Antibody variants against an SMI1 / KNR4 family protein

Our target is an SMI1 / KNR4 family (SUKH-1) protein from Pseudomonadota, with this sequence: MEYHLTEGQLNGPAEVSAVDGLSTHLGVALPDSYIEFLKKHDGGEGFIRDSYIVFWKAEEIIDFNREYEVETYAPGIFLFASDGGGEGYGFDTEDAALPIVRIPFIGVERKYAISVASDIPDLFARLADRNEWPE

We start from this antibody Fv, with VH and VL each numbered sequentially: VH: EVQLVQSGAEVKKPGSSVKVSCKASGGSFRRSLISWVRQAPGQGLEWMGGILILLGTINYAQKFQGRVTITADESTSTAYMELSSLRSEDTAVYYCARLVNDGGKREISWGQGTLVTVSS VL: NFMLTQPHSVSESPGKTVTISCTRSSGNIRASEVYWYQQRPGSAPTTVIYRDDKRPSGVPDRFSGSIDSSSNSASLTISGLKTEDEADYYCQSIENKNYILVFGGGTKLTVL

In silico complex, binder last:
């Protein structure tokens, strides 16, 4: 699948060692679609239609999750991007399907996580089709 | 203990600017949301904008877009709000408010308020 | 964005119980945390309830907060009402996409 952002860009490929390090650190396999995304694009930022997104670089992800204390307050959530504002996107590793959830940074807690997409291609498709997430 | 100390009261003329400071102590400044809220005499609380420190993301209320500038200095743990092109209806008490995600206590701490009076 | 609606005023006699409502106009009241503030004239607001139903240290247990999903509202309940409880009370929630602090219009509590 070919990914595209406007008023911004996706970076070039992530280092193989950084991608391998994410799975090792997390202790579970990341979704194949996200691994393939990182092999093409080590993060980036811009718009999908009217929705802004900031994909973090593979080397930054562990530090962002640590800084927000995600393991403590929302165990099983693994953040990989933000909307450029107060919401983050992450995988819910407590669900075997590894769905993508949206969760606020200022109230990082599982009860505020909302499932928004099944994988990276689906996230792009859903952001292209909408202005707001379900409540 | 989390504390927010604001700069002192100001009297300003219409058309000028004011810059209010908010020094935070206690908790993690980097993991803070710092918001600016004002209250005109006899009125309710009105959100002006805020900054999510760690990500450096700033949002302004539409009403103030173009007149308000919010900044922060991590080295001094101080946030700033500057309001330009002042009018008499900008007379209010200006509060900074801090939400920090620290030990599960996600309550908002308030500064003492800064009275800004705009008069001819 | 959403709004929070509070009654303009409520009154009750000392020793009785008062409940102040806070109704969210759109989206789920449980989508973010609700805070309650007490404000006396000339003073900064002070938190009496955080995270829906929790009291800060020093707030009497006669102050309680609750959420009612069926009416999409939060409530502040003050039992054993005292004359020092006369104040303005604000509910507040957060619009998380832009981290906007959304305040209710405030409720003036009179203790007669």
């Amino acid at each position: 699948m070919e990914y595209h952002l406007t008023e911004g860009q996706l970076n070039g490929p992530a280092e193989v060692s950084a991608v391998d390090g994410l799975s090792t650190h997390l202790g579970v396999a990341l979704p194949d679609s996200y691994i393939e995304f990182l092999k093409k694009h080590d993060g980036g930022e811009g718009f999908i239609r009217d929705s802004y997104i900031v994909f973090w670089k593979a080397e930054e992800i562990i530090d962002f999750n640590r800084e927000y204390e995600v393991e403590t307050y929302a165990p099983g959530i693994f953040l990989f991007a933000s909307d450029g504002g107060g919401e983050g996107y992450g995988f819910d590793t407590e669900d075997a399907a590894l769905p993508i959830v949206r969760i606020p940074f200022i109230g990082v807690e599982r009860k505020y996580a909302i499932s928004v997409a099944s994988d990276i291609p689906d996230l792009f498709a859903r952001l292209a089709d909408r202005n707001e997430w379900p409540e | 203990e989390v504390q927010l100390v604001q700069s002192g009261a100001e009297v300003k003329k219409p058309g000028s600017s004011v810059k209010v400071s908010c020094k935070a102590s206690g908790g993690s400044f980097r993991r803070s949301l710092i918001s600016w809220v004002r209250q005109a005499p006899g009125q309710g609380l009105e959100w002006m904008g805020g900054i999510l420190i760690l990500l450096g993301t700033i949002n302004y209320a539409q009403k103030f877009q173009g007149r308000v500038t919010i900044t922060a200095d991590e080295s001094t743990s101080t946030a700033y709000m500057e309001l330009s092109s002042l009018r008499s209806e900008d007379t209010a008490v200006y509060y900074c408010a801090r939400l920090v995600n620290d030990g599960g206590k996600r309550e908002i701490s308030w500064g003492q308020g800064t009275l800004v009076t705009v008069s001819s | 964005n959403f709004m929070l609606t509070q009654p303009h005023s409520v009154s009750e006699s000392p020793g009785k119980t008062v409940t102040i409502s806070c109704t969210r106009s759109s989206g789920n009241i449980r989508a973010s945390e609700v805070y309650w503030y007490q404000q006396r004239p000339g003073s900064a607001p002070t938190t009496v309830i955080y995270r829906d139903d929790k009291r800060p240290s020093g707030v009497p247990d006669r102050f309680s907060g609750s959420i009612d999903s069926s009416s999409n509202s939060a409530s502040l309940t003050i039992s054993g009402l005292k004359t020092e409880d006369e104040a303005d009370y604000y509910c507040q929630s957060i619009e998380n996409k832009n981290y906007i602090l959304v305040f209710g219009g405030g409720t003036k509590l009179t203790v007669l």

Every structure and every effect on binding here is a computational prediction, and none has been measured.

The first mutant is VL K97E. With this replacement present, the binder's hold on the target is predicted to loosen sharply. VL Lys97, in CDR-L3, makes a backbone-to-backbone hydrogen bond with target Gly86, and the mutant has no reliable placement on the target. Glutamate has the same backbone, so we suspect the charge, which may be repelled by the target's nearby Asp83 and Glu87. The starting sequence remains our working design.

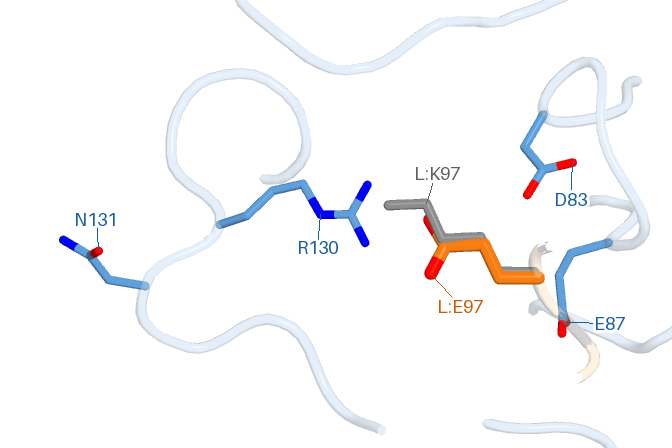
VL K97E with target Asp83, Glu87, Arg130 and Asn131, showing the old side chain in gray, the new one in orange and target residues in blue. Throughout, dashed lines are the polar contacts of just the one model drawn; the description keeps to bonds found in a majority of the models.

Next we evaluate VH R106Y with VL S26V and G27M. This mutant is predicted to bind more weakly than the working design. VH Arg106, in CDR-H3, rests against target Gly107 and forms a salt bridge with Glu109, while the two CDR-L1 residues only graze target Glu135. No dependable complex emerges. Tyrosine cannot supply the salt bridge, a plausible cause, but the three replacements can't be separated. We keep none.

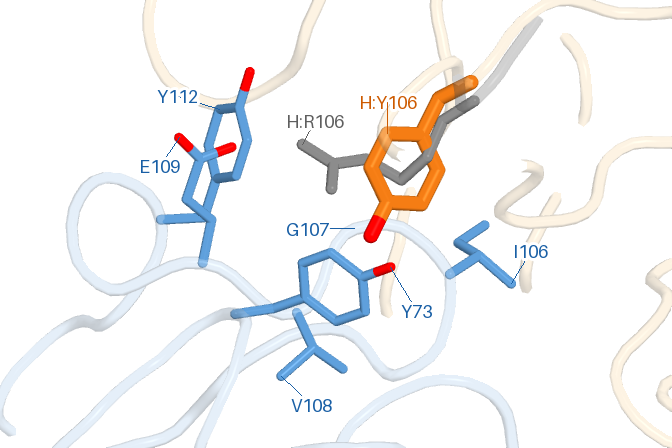
VH R106Y, overlaid on the earlier design's pose, near target Ile106, Gly107 and Glu109.

Here's the takeaway for VH S28N with VL K97E: predicted binding deteriorates badly. VH Ser28, in CDR-H1, has no consistent target contact, and VL Lys97 has its backbone bond to target Gly86. The mutant's position is uncertain. Since K97E alone is already very costly, we learn little about S28N, and both are dropped.

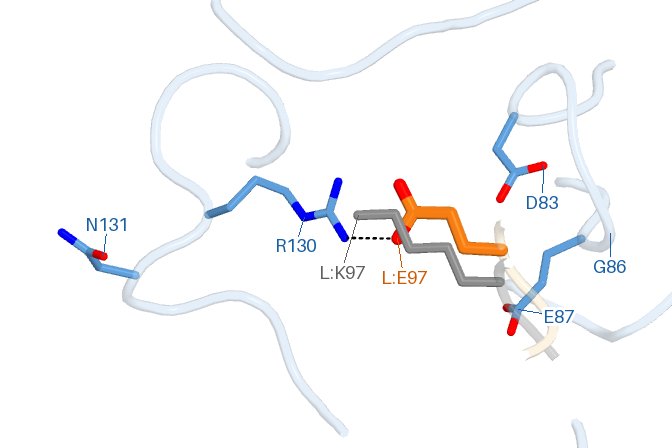
VL K97E beside target Asp83, Gly86 and Glu87.

Provided VH R106K and VL K97E are both present, we expect the binder's hold to loosen greatly. Lysine keeps the positive charge that VH Arg106 offers target Glu109, but there is no trustworthy structure to show whether the salt bridge survives. K97E could account for the loss by itself, so lysine at VH 106 remains an open question. The working design stands.

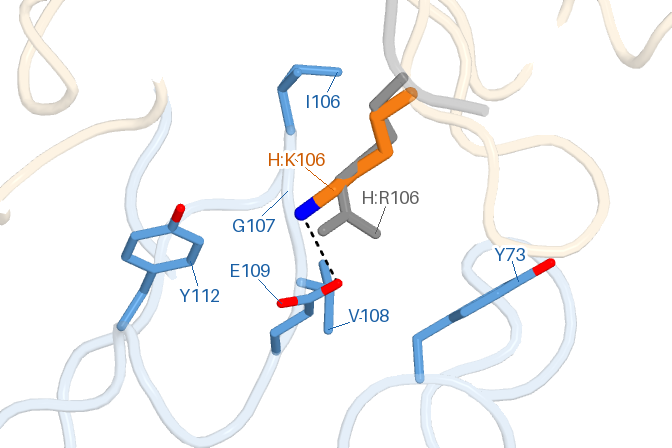
VH R106K with target Ile106, Gly107 and Glu109.

Now we evaluate VL E33D. This mutant is computed to bind about as strongly as the working design. VL Glu33, in CDR-L1, leans on target Tyr112 and sits near the similarly charged Glu109. The shorter aspartate still touches Tyr112 and adds hydrogen bonding to it, without that close approach between acids. Elsewhere, VH Arg106 gains a hydrogen bond to the backbone of target Ile106, and VL Lys97 a salt bridge with target Asp83. These attractive contacts bring no clear advantage, so glutamate stays.

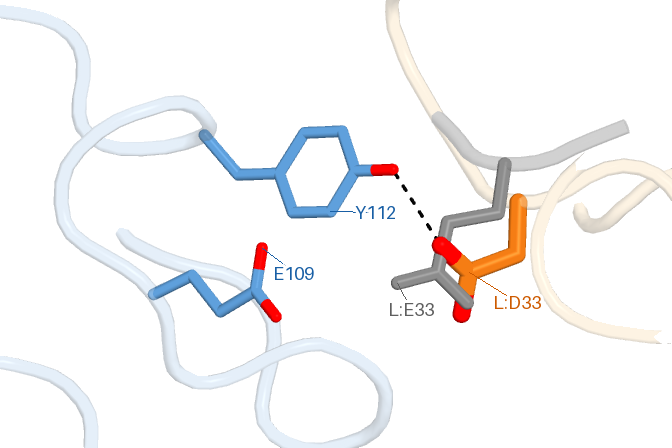
VL E33D next to target Glu109 and Tyr112.

For VH D102Y, the takeaway is that modelled binding deteriorates. VH Asp102, in CDR-H3, only brushes target Tyr73, and the mutant can't be placed with confidence. So light a contact doesn't explain the loss. Perhaps the replacement disturbs the loop, where VH Gly103 and Gly104 hydrogen-bond through their backbones to that same target tyrosine. We keep aspartate.

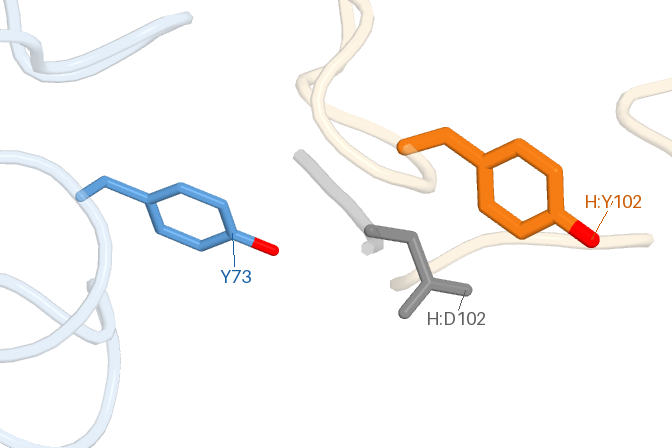
VH D102Y and target Tyr73.

Provided VL Y99F is present, the binder's hold is predicted to tighten. This CDR-L3 ring lies against target Gly85 both before and after, and all we remove is a hydroxyl. Glycine leaves its backbone exposed for a ring to lie on, and phenylalanine may do that without the cost of partly burying a polar group, although the contacts themselves show no difference. This becomes the working design.

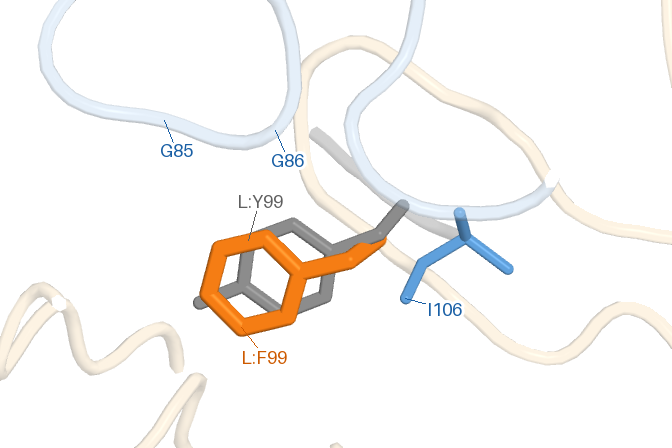
VL Y99F with target Gly85, Gly86 and Ile106.

We turn to VL N96F. This mutant is predicted to bind far more weakly than the working design. VL Asn96, in CDR-L3, sits against target Glu87 and Pro104, and with phenylalanine no convincing bound arrangement appears. A nonpolar ring in place of a small polar amide may fit poorly in this version of the binder, but we can't see how. Asparagine stays.

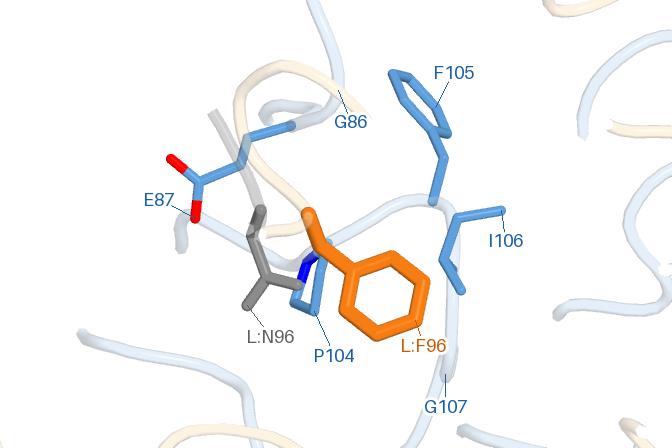
VL N96F, superimposed on the earlier design's pose, near target Glu87, Pro104 and Ile106.

Here's the takeaway for VH L99N: computed binding deteriorates steeply. VH Leu99, in CDR-H3, presses against Ile106, a hydrophobic residue in a target loop. The mutant has no reliable pose. A reasonable inference is that polar asparagine makes a poor cover for isoleucine, which offers its amide no side-chain hydrogen bond. We retain leucine.

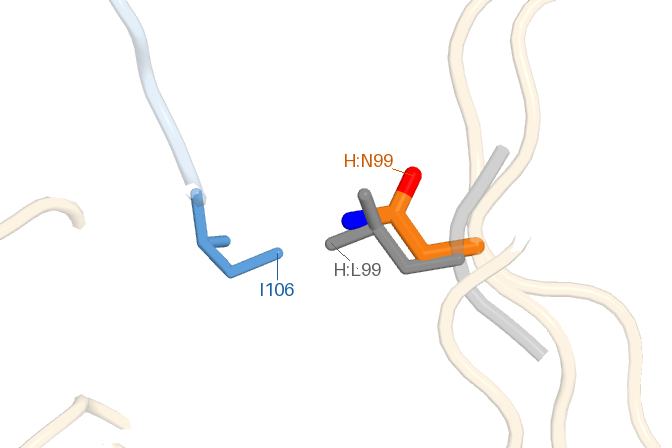
VH L99N, overlaid on the earlier design's pose, beside target Ile106.

With VH R31L, VH L52F and VL A31L in place, the hold is expected to loosen greatly. Here the binder adopts a different pose. VH Arg31, in CDR-H1, touches target Glu67 and forms a salt bridge with Glu69, whereas its leucine successor meets target Tyr73, Gly107 and Glu109. VH position 52, in CDR-H2, stays on target Ile106, and VL position 31 goes from grazing target Tyr112 to resting on target Tyr52. Losing the charge pair may help dislodge the binder, though any of the three could contribute. None carries forward.

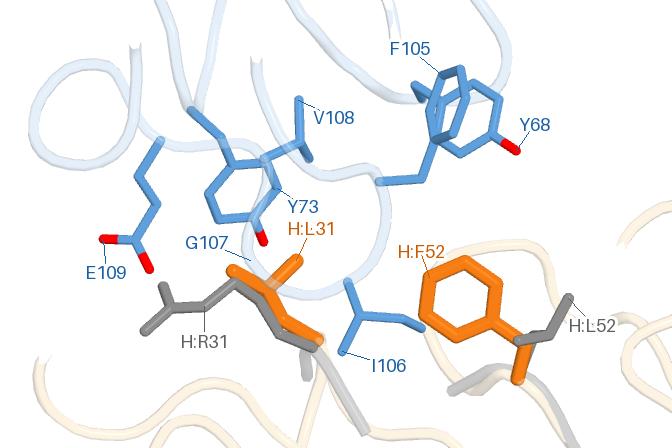
VH R31L and L52F, with the old binder overlaid on the new pose, near target Tyr73, Ile106, Gly107 and Glu109.

Next we evaluate VH R31D, VH L54H and VL E33L. This mutant is modelled as binding far more weakly than the working design, and its placement is uncertain. Aspartate puts an acid where VH Arg31 pairs with target Glu69. Histidine brings polarity where VH Leu54, in CDR-H2, lies on the target's helical Phe64, Glu67 and Tyr68. Leucine removes an acid near target Glu109 but changes the partner of target Tyr112. The first two look the likelier culprits, though neither is isolated. We drop all three.

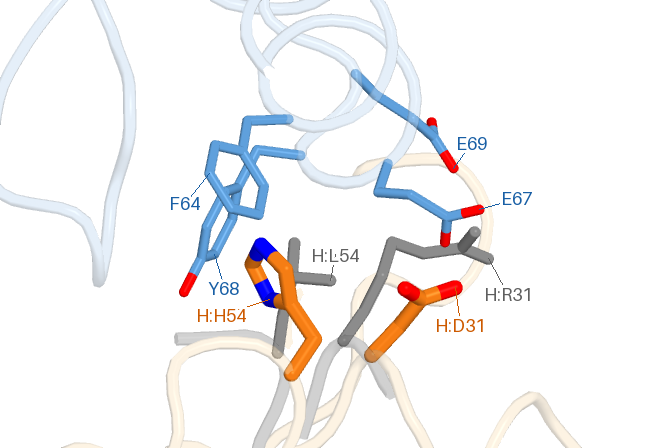
VH L54H and R31D, overlaid on the earlier design's pose, with target Phe64, Glu67, Tyr68 and Glu69.

For VH L54Q with VL R51Y, the takeaway is that predicted binding deteriorates severely. Glutamine puts a polar group at that same partly aromatic helix surface. Tyrosine removes the charge with which VL Arg51, in CDR-L2, pairs with target Glu109. No credible complex results, and either loss could be responsible. The working design is unchanged.

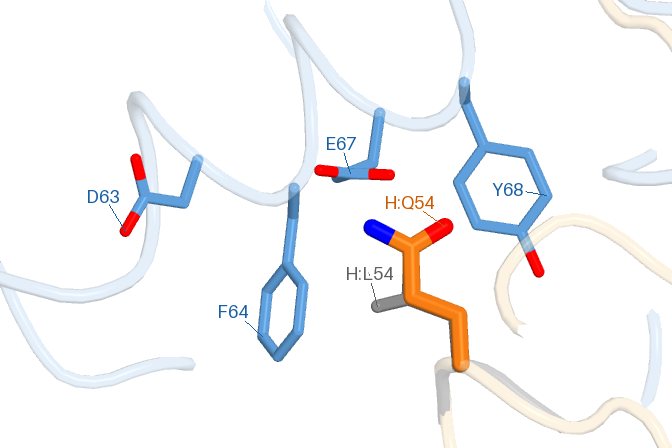
VH L54Q, superimposed on the earlier design's pose, with target Asp63, Phe64, Glu67 and Tyr68.

Provided VL I94N is present, the predicted hold loosens sharply. VL Ile94, in CDR-L3, is another partner of target Ile106, and the mutant finds no well-defined position. This echoes VH L99N: from either chain, exchanging a hydrophobic neighbour of that isoleucine for asparagine is costly, probably because nonpolar packing is lost. We keep VL Ile94.

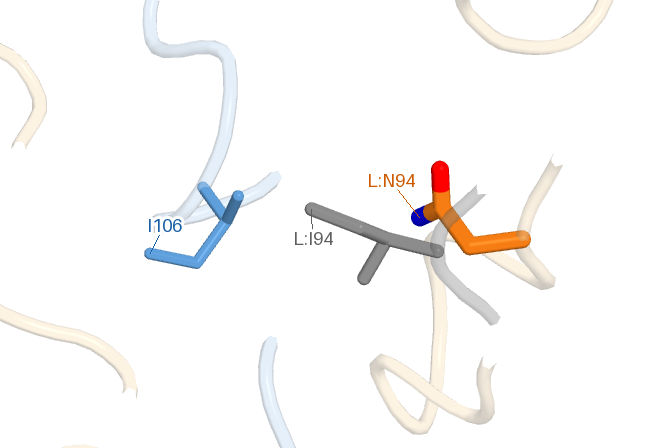
VL I94N next to target Ile106.

Now we evaluate VH L33V with VL R30S. This mutant is predicted to bind far more strongly than the working design. In CDR-H1, valine touches target Ile106 as leucine does, and in CDR-L1, serine grazes target Tyr112 as arginine does. The differences appear elsewhere. VH Arg30 gains a salt bridge with target Asp63, VH Leu52 shifts from target Ile106 to Phe105, and VL Glu33 reaches target Gly107. Smaller side chains may let the binder settle differently, but we can't credit either alone. Both enter the working design.

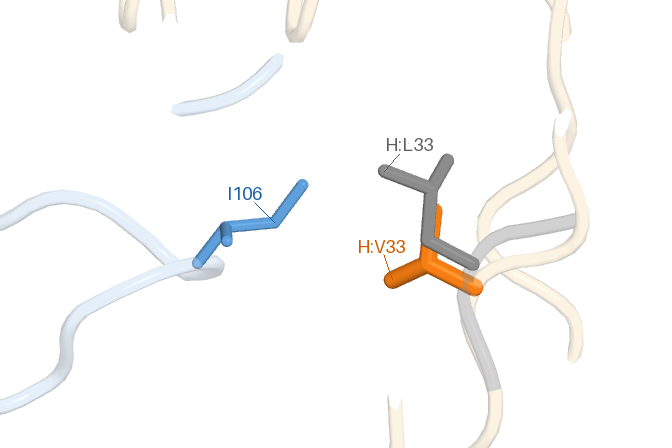
VH L33V beside target Ile106.

Here's the takeaway for VH R31Q with VH D102L: computed binding deteriorates. Glutamine hydrogen-bonds to target Glu67 but lacks arginine's salt bridge with Glu69. Leucine, like aspartate, only skims target Tyr73. VH Asn101 gains hydrogen bonds with target Tyr73 and the Phe105 backbone, and VH Leu52 regains target Ile106. Against that, VH Arg30 loses target Asp63, VH Leu99 loses target Ile106, and VH Gly104 loses its bond to target Tyr73. Reduced charge pairing is a plausible cause, though the replacements aren't separated. We take neither.

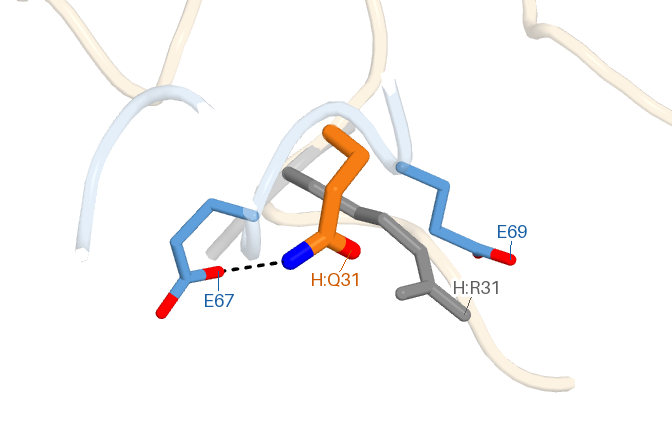
VH R31Q with target Glu67 and Glu69.

With VH V33L, VL A31S and VL N96W present, the binder's hold is predicted to tighten. VH position 33 returns to leucine and still meets target Ile106. VL Ser31 brushes target Glu135 as well as Tyr112. VL Trp96 keeps asparagine's contacts with target Glu87 and Pro104 and extends over Ile106, Gly107 and Tyr112. Around them, VH Arg31 reaches target Tyr68, VH Asn101 bonds to the target's Ile106 backbone, and VH Leu52 trades target Phe105 for Ile106. VL Glu33 leaves target Gly107, and VL Asp52 loses a salt bridge with target Lys111.

The broad tryptophan ring is a tempting explanation, but remember how badly phenylalanine fares there. The indole's shape or polar NH may matter, or the other replacements made since may change what fits. We carry all three forward without crediting one.

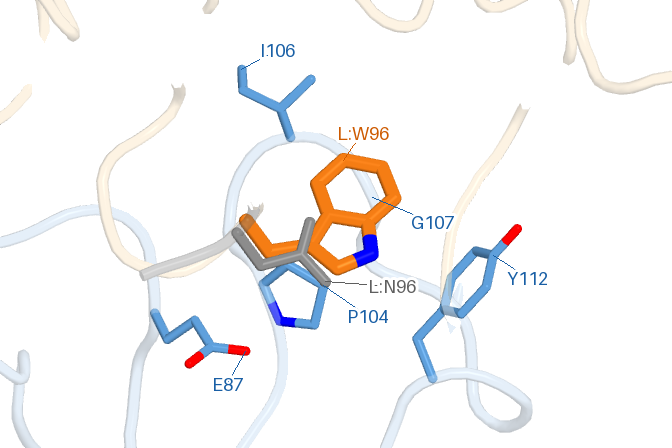
VL N96W with target Glu87, Pro104, Ile106, Gly107 and Tyr112.

That mutant is the best of the series, with a confidently modelled interface and predicted binding far better than the start. Its VH matches the starting one, and its VL carries R30S, A31S, N96W and Y99F. Here is the sequence: VH: EVQLVQSGAEVKKPGSSVKVSCKASGGSFRRSLISWVRQAPGQGLEWMGGILILLGTINYAQKFQGRVTITADESTSTAYMELSSLRSEDTAVYYCARLVNDGGKREISWGQGTLVTVSS VL: NFMLTQPHSVSESPGKTVTISCTRSSGNISSSEVYWYQQRPGSAPTTVIYRDDKRPSGVPDRFSGSIDSSSNSASLTISGLKTEDEADYYCQSIEWKNFILVFGGGTKLTVL

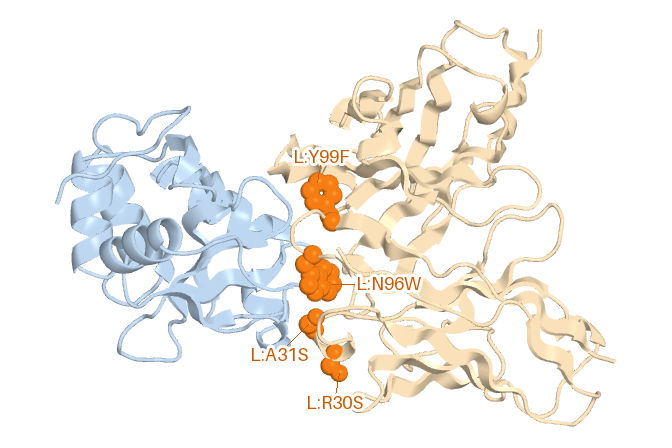
The whole final complex, with the target in pale blue, the binder in pale orange and side chains that differ from the start as orange spheres.

So what does this target want? The predictions favor hydrophobic cover for its Ile106, supplied by VH Leu33, Leu52 and Leu99 and VL Trp96, with valine also accommodated at VH 33. They favor isoleucine over asparagine at VL 94 too, although that contact isn't evident in the final model. VH Leu54 and Leu55 offer nonpolar surface to target Phe64 and Tyr68, and phenylalanine at VL 99 suits target Gly85 and Gly86.

Around that core, they favor positive charges facing the target's acids: VH Arg30 for Asp63 and Glu67, VH Arg31 for Glu69, VH Arg106 and VL Arg51 for Glu109, and VL Lys97 for Asp83. The CDR-H3 glycines provide backbone hydrogen bonds to target Tyr73, and either acid serves at VL 33, against target Tyr112.

The clearest predicted liabilities are glutamate at VL 97, asparagine at VH 99 or VL 94, tyrosine at VH 102 and phenylalanine at VL 96. The case against losing those arginines or making VH 54 polar rests on contacts and combined replacements, as does the case for tryptophan at VL 96 and serine at VL 30 and 31, so hold those preferences more loosely.